# Substitutions in a minibinder against a HEAT repeat protein

The target is a HEAT repeat domain-containing protein from Streptosporangiaceae.

Target sequence: MEVVKDYPDTRFGVALNKTVPIEVLRELARDKDSRVRSMVAPKNKATADILASLADDEDEGIHQQVAGHTNTPTEVVVPLLEDSWEEVRQMARWNLARRGHSIE

Starting minibinder sequence: SKRLREKYEELLDIGEQALEVFKERRENGDDDDEDDEDDLEELENSLEQFLYLKKNGKVSKKSIKSAAIAFYAIMYDKDPEIARKLARFLEELQ

A model of the two together, with the target as the first chain:
Amino acid sequence: MEVVKDYPDTRFGVALNKTVPIEVLRELARDKDSRVRSMVAPKNKATADILASLADDEDEGIHQQVAGHTNTPTEVVVPLLEDSWEEVRQMARWNLARRGHSIE
Amino acid sequence: SKRLREKYEELLDIGEQALEVFKERRENGDDDDEDDEDDLEELENSLEQFLYLKKNGKVSKKSIKSAAIAFYAIMYDKDPEIARKLARFLEELQ
Repeated sequence: MEVVKDYPDTRFGVALNKTVPIEVLRELARDKDSRVRSMVAPKNKATADILASLADDEDEGIHQQVAGHTNTPTEVVVPLLEDSWEEVRQMARWNLARRGHSIE
Repeated sequence: SKRLREKYEELLDIGEQALEVFKERRENGDDDDEDDEDDLEELENSLEQFLYLKKNGKVSKKSIKSAAIAFYAIMYDKDPEIARKLARFLEELQ
């Protein structure tokens, strides 16, 4: 269903909706508007593949959300230790420490 | 800056008020909604991350904005007063 993509304000409303199917979230994770993608990143329903795709996002706030997310695979978090933004690096360190990884 | 520190504290206060909304809903017997349990977990995670960033350095405007967006998405349909506070906070943050 492509209706969500055709209506930008509607896409934001769908991103707020807490019952959206995972396939819709996956599509919203690739939305051109970073505000829409920012709504997807912190959701508990965000799967490992969604978070991996958001790890390369141009928006640093999204990197921060990915770096701290429970569902982000460890191999996706580790490169964020070298992110250009201090907050992202801090969040990656926090997340890895919680998982029992030793980091410097 | 002093302005960003004030915005950080304001958002933290709103987040703590949001936690109280979930406590009140639980005490009133409304907490068996699956949405509430998931929403509370998301809020707690976002708050924990937000607190960690402050402890370990300065938070940027982008980090404050990111947290406020997450809080708004969580609280949008839970408490209209908190939702309005967050919407206003985001407008003032630019």

All structures and binding outcomes here are computed predictions, not measurements.

## Candidate 1: E48Q

Taken alone, E48Q is predicted to bind the target less tightly than the starting design, which remains the parent. In binder helix 2, E48 rests against target W94, whereas glutamine only grazes it. Binder D38 also loses its hydrogen bond to target N44. Glutamate and glutamine are similar in size, so the negative charge may matter here.

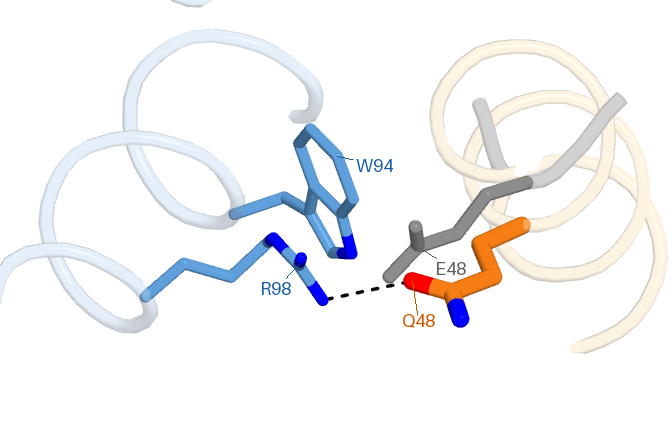
E48Q, with the old side chain in gray, the new one in orange, and target W94 and R98 in blue. These views use one predicted model apiece and draw its polar contacts as dashes; a bond that most other predictions lack is treated as absent in the text.

## Candidate 2: L53H

With L53H, binding is expected to decrease sharply relative to the parent. Binder L53, in helix 2, nestles against target E87, Q90 and M91. The variant cannot be placed reliably on the target, so its contacts are unknown, but a polar ring probably suits this site less well than an aliphatic side chain.

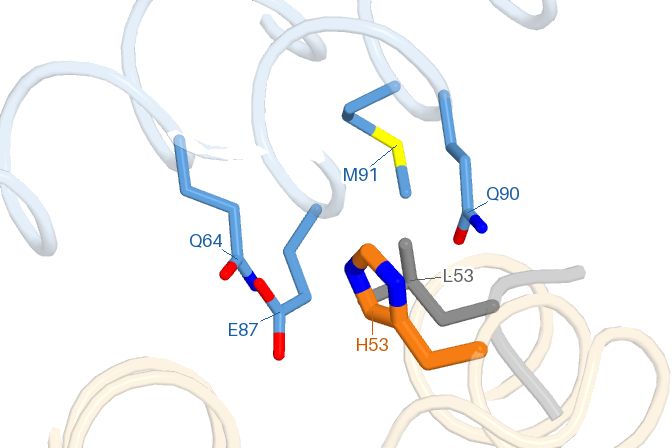
L53H with target Q64, E87, Q90 and M91.

## Candidate 3: Q49K and L53Y

Together, Q49K and L53Y are predicted to reduce affinity greatly. In the parent, Q49 hydrogen-bonds to the backbone of target G68 and lies against target M91 and W94. The variant has no dependable bound structure. Lysine may fail to replace that bond, or tyrosine may crowd the leucine site, and the two effects cannot be separated.

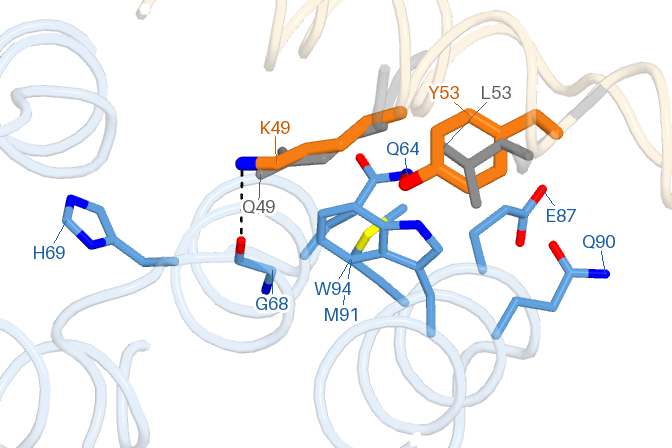
Q49K and L53Y with target Q64, G68, H69, E87, Q90, M91 and W94.

## Candidate 4: K62W and Y76F

Relative to the parent, K62W with Y76F gives a poorer predicted binder. In binder helix 3, K62 forms a salt bridge with target E60 and touches target W85; tryptophan gives up both and only brushes target Q64. Binder F76 keeps the tyrosine's contact with target L16. The contacts point to position 62, although neither substitution is tested alone.

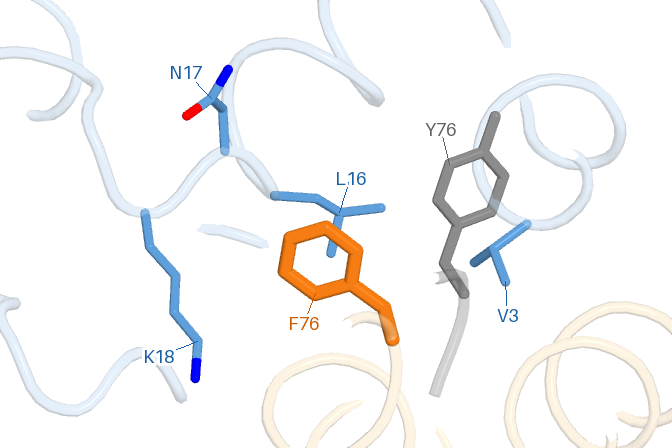
Y76F with target V3, L16, N17 and K18.

## Candidate 5: A73V

Against the target, A73V makes for a better binder in the prediction. Alanine in binder helix 3 reaches only target M39, while valine also reaches P42 and K43. The added methyl groups appear to fill spare room, outweighing the loss of a salt bridge between binder D39 and target K18. Binder N45 also gains contacts with target T70 and W94. A73V is carried forward.

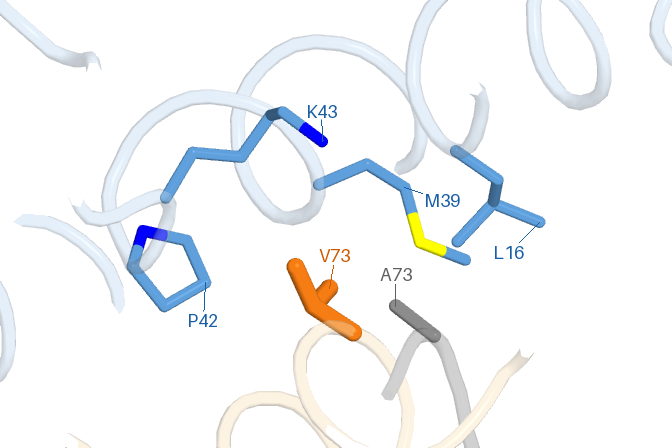
A73V with target L16, M39, P42 and K43.

## Candidate 6: G57A and A67S

Swapped into the parent, G57A and A67S boost predicted binding. Binder G57, in the loop after helix 2, has no lasting contact with the target, but alanine sits against target E86 and E87. Binder S67 makes only a glancing new contact with target Q64. The new methyl group is the more plausible contributor, though it is not isolated. Both substitutions join the parent.

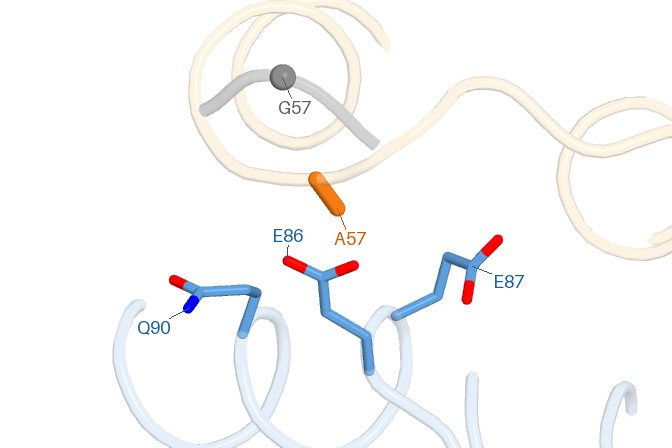
G57A with target E86, E87 and Q90, the old binder overlaid on the new pose.

## Candidate 7: S66A

On its own, S66A is predicted to bind about as tightly as the parent and is not kept. Binder S66 hydrogen-bonds to target Q65 and to the backbone of target G61. Alanine loses the side-chain bonds but touches both residues and keeps a backbone bond to Q65, so the hydroxyl seems dispensable.

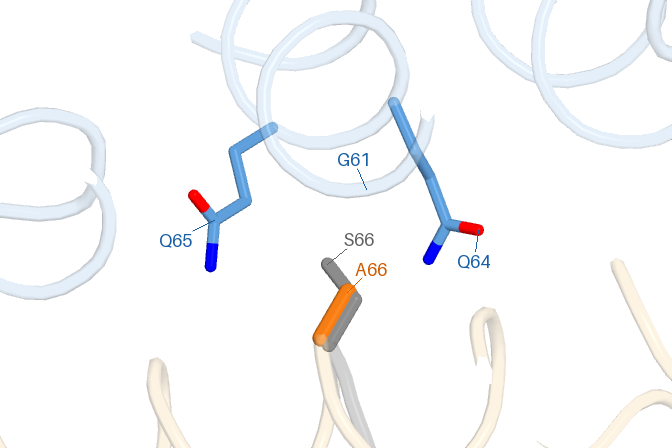
S66A with target G61, Q64 and Q65.

## Candidate 8: A70P and R84Y

With A70P and R84Y, binding is expected to stay roughly level, and the parent is retained. Binder A70 skims target P42 and Q65. Proline settles more firmly against P42, while binder S66 loses a hydrogen bond to target Q65, perhaps an even trade. Position 84, in binder helix 4, stays out of the interface with either residue.

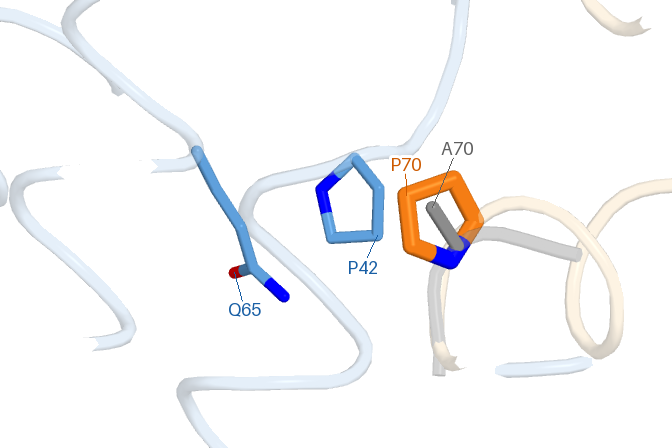
A70P with target P42 and Q65.

## Candidate 9: Q49I and Y72F

Q49I with Y72F is modelled as a strongly affinity-reducing change. Binder I49 still touches target M91 and W94, but its side chain cannot hydrogen-bond to the backbone of target G68. Binder F72 keeps the tyrosine's contacts with target L16 and M39 and adds V4. The missing hydrogen bond is the likelier cause, though a cost from Y72F cannot be excluded.

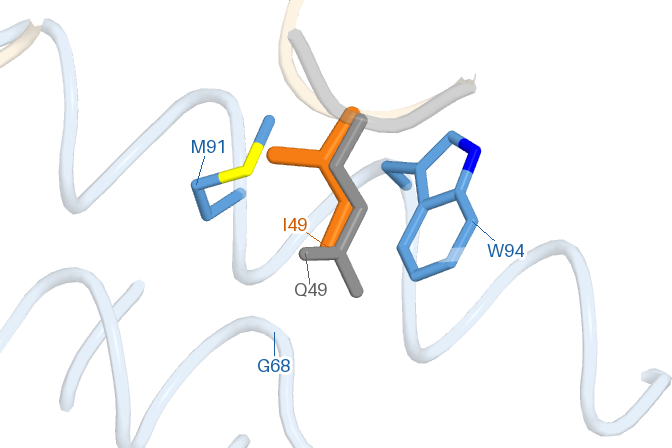
Q49I with target G68, M91 and W94.

## Candidate 10: N45I and E91D

Relative to the parent, N45I and E91D give a better predicted binder. Binder N45, in helix 2, only brushes target T70 and R98, whereas isoleucine lies against target W94. Position 91, in binder helix 4, engages the target neither before nor after. Hydrophobic contact with the indole ring plausibly explains the gain, although the backbone of binder K58 also acquires a hydrogen bond to target E86. Both substitutions are carried forward.

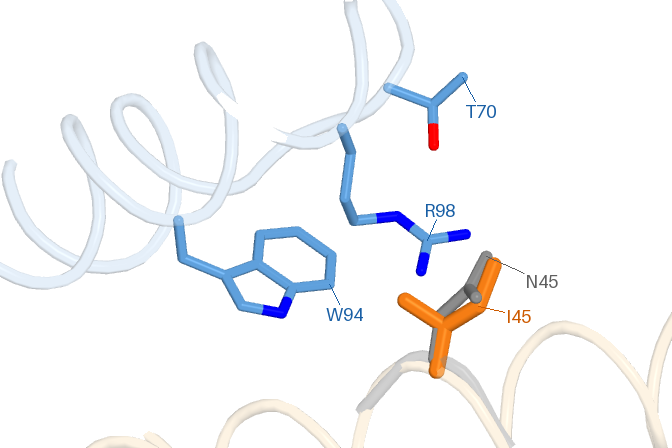
N45I with target T70, W94 and R98.

## Candidate 11: S63N

Taken alone, S63N is predicted to bind less tightly than the parent. Binder S63, in helix 3, hydrogen-bonds to target Q64 and touches target E87. Asparagine keeps only the E87 contact, and the bond from binder K58 to target E86 disappears too. The larger amide probably cannot reproduce the geometry of the short hydroxyl.

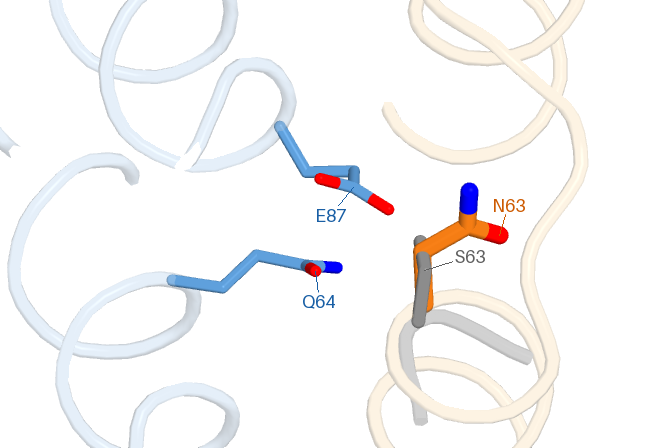
S63N with target Q64 and E87.

## Candidate 12: Q49A and L53Q

With Q49A and L53Q, binding is expected to fall far below that of the parent. Binder A49 stays against target M91 and W94 but loses the bond to target G68. Binder Q53 still touches M91 and exchanges leucine's other packing for hydrogen bonds to target Q64 and the E87 backbone. Binder E48 also loses its polar links to target W94 and R98. The new bonds apparently cannot offset these losses.

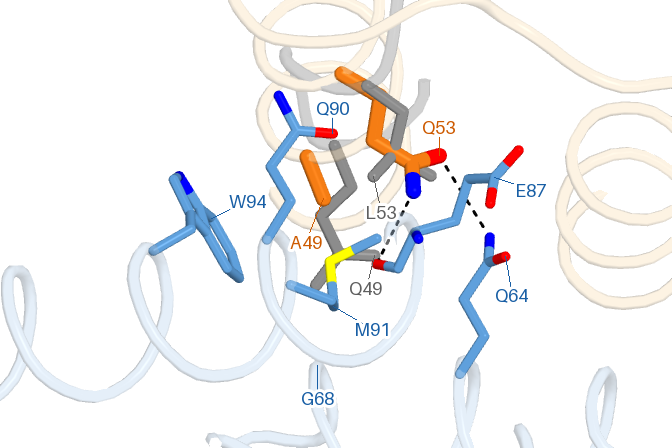
Q49A and L53Q with target Q64, G68, E87, Q90, M91 and W94.

## Candidate 13: E42K and Y52E

E42K with Y52E is computed to reduce affinity. Binder E42 hydrogen-bonds to target N44, while lysine bonds to the backbone of target P42 instead. Binder E52 still touches target Q90 and W94, but puts a charge where an aromatic ring lay. The nearby binder loop also loses contacts with target E86 and E87, possibly through charge repulsion. Either substitution could be responsible.

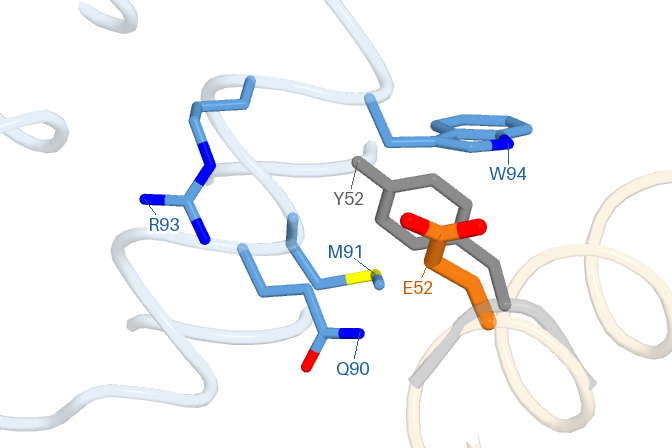
Y52E with target Q90, M91, R93 and W94.

## Candidate 14: K65Y and A70N

K65Y and A70N yield a binder predicted to be about equivalent to the parent, and neither is kept. Binder Y65 grazes target R35, where lysine had no persistent partner. Binder N70 meets target P42 and hydrogen-bonds to target Q65, but binder S66 loses its own bonds to Q65, which may cancel any benefit.

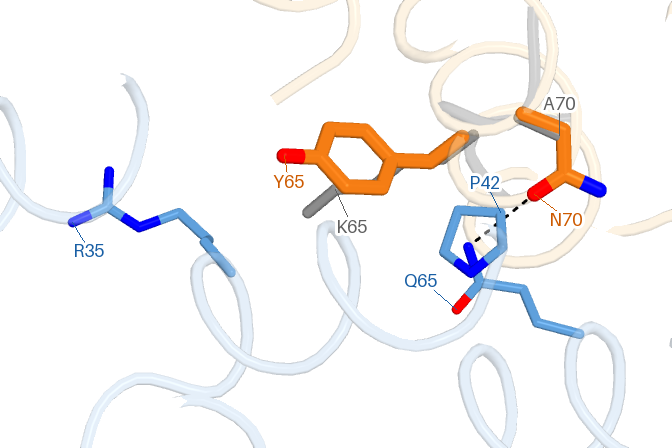
K65Y and A70N with target R35, P42 and Q65.

## Candidate 15: Y76H

Against the target, Y76H leaves predicted binding essentially unchanged, so the parent stands. Near the end of binder helix 3, histidine preserves the contact with target L16 and adds a hydrogen bond to its backbone. Elsewhere, binder E48 loses its salt bridge with target R98. Position 76 seems to accept more than one kind of ring.

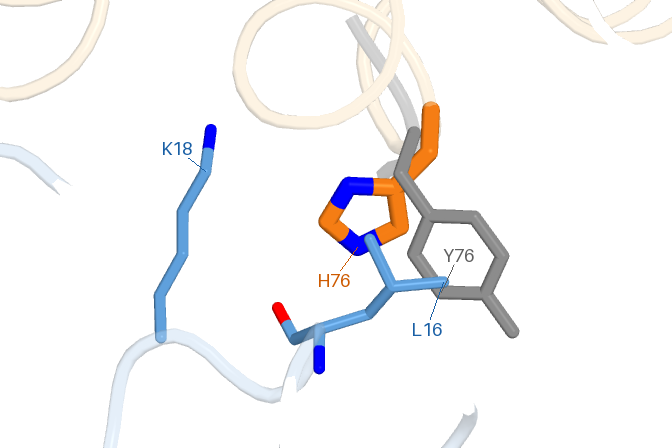
Y76H with target L16 and K18.

## Candidate 16: D38E and A70N

Swapped into the parent, D38E and A70N do little to predicted binding and are not retained. Neither acid at binder position 38 holds a contact with the target. Binder N70 again gains a hydrogen bond to target Q65 as binder S66 loses its own, suggesting that the two compete for one partner.

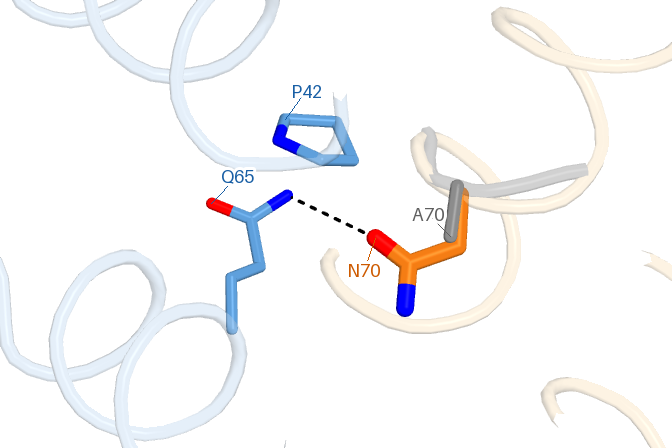
A70N with target P42 and Q65.

## Candidate 17: D38E

By itself, D38E is predicted to bind about as tightly as the parent, which is kept. In this parent, D38 in binder helix 2 has no consistent partner on the target, and lengthening it by a methylene group does not supply one.

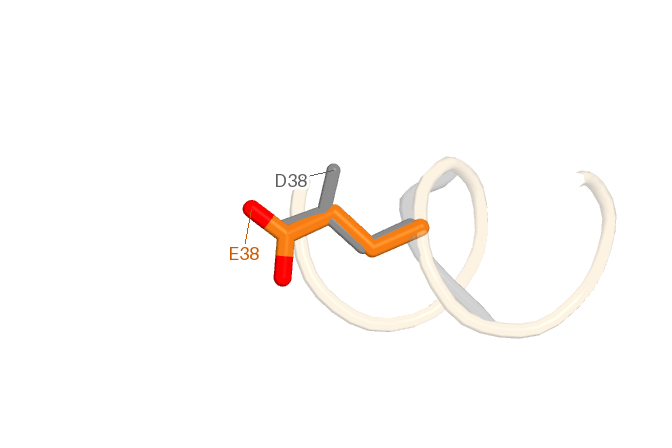
D38E, with no target residue near enough to be drawn.

## Candidate 18: D38E and S66A

With D38E and S66A combined, binding is expected to stay about level, and the parent is unchanged. Binder E38 now just reaches target N44, while binder A66 again sits against target G61 and Q65 and keeps its backbone bond. Two individually neutral substitutions remain neutral together.

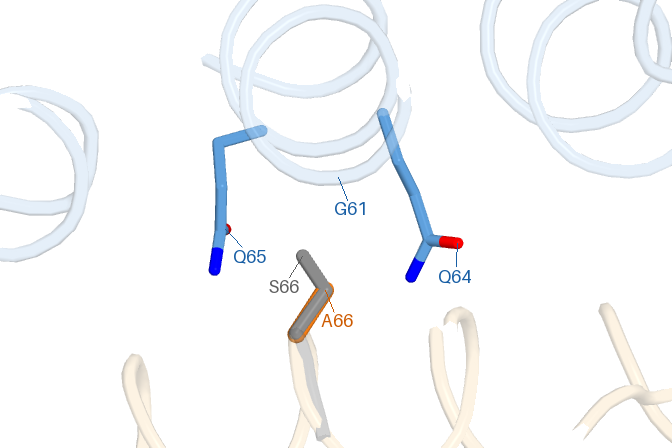
S66A with target G61, Q64 and Q65.

## Candidate 19: I69M

I69M is modelled as roughly affinity-neutral and is not adopted. In binder helix 3, isoleucine touches target S38 and M39, and methionine only M39. Binder Y72 loses its M39 contact, while binder S63 gains a backbone hydrogen bond to target Q64. These shifts may balance out.

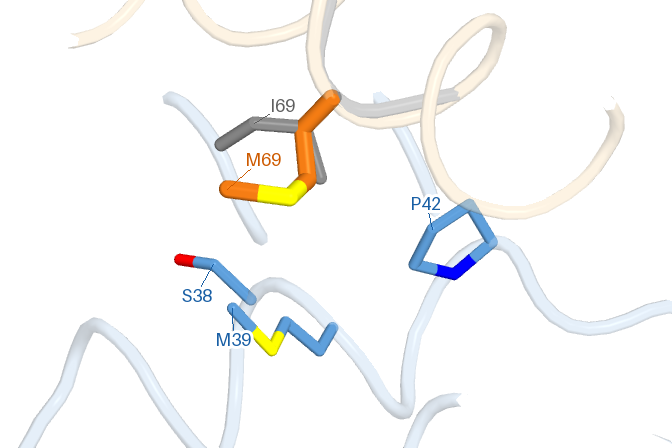
I69M with target S38, M39 and P42.

## The final design

The best design is candidate 10, which carries N45I, G57A, A67S, A73V and E91D. It is predicted to bind far better than the starting design, and its interface is modelled with confidence.

Final sequence: SKRLREKYEELLDIGEQALEVFKERRENGDDDDEDDEDDLEELEISLEQFLYLKKNAKVSKKSIKSSAIAFYVIMYDKDPEIARKLARFLDELQ

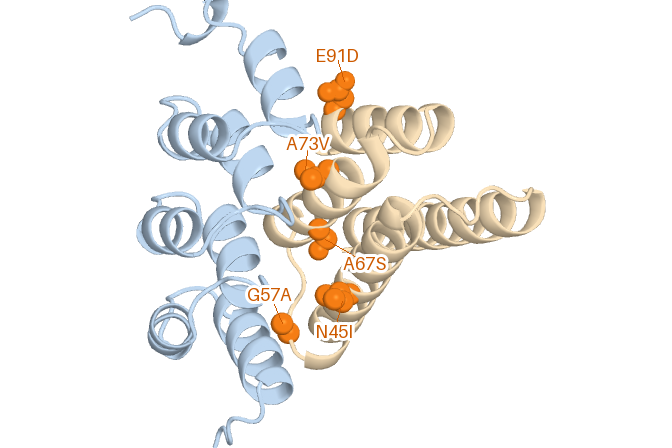
The final complex, with the target in pale blue, the binder in pale orange and the side chains that differ from the start as orange spheres.

## What this target wants from a binder

Along binder helix 2, the predictions favor covering target M91 and W94 with a mix of nonpolar and well-placed polar side chains. That means isoleucine at 45, tyrosine at 52 and leucine at 53, with glutamate at 48 facing target W94 and R98, and glutamine at 49 bonding to the backbone of target G68. Binder E42 adds a hydrogen bond to target N44. Of these positions, only 48 and 53 are tested singly.

In the loop and helix 3, the predictions favor compact side chains: valine at 73 against target L16, M39, P42 and K43, serine at 63 for target Q64, and probably alanine at 57 beside target E86 and E87. Rings at binder 72 and 76 cover target L16, and binder D39 and D77 pair with target K18. Binder positions 38, 66, 69, 70 and 76 tolerate some change without predicted gain.

The changes most to avoid are at binder Q49 and L53, since every candidate altering either is predicted to bind far worse. E48Q, S63N and the pairs K62W with Y76F and E42K with Y52E are also disfavored. A new hydrogen bond offers little predicted benefit when it displaces an existing one or replaces close nonpolar packing.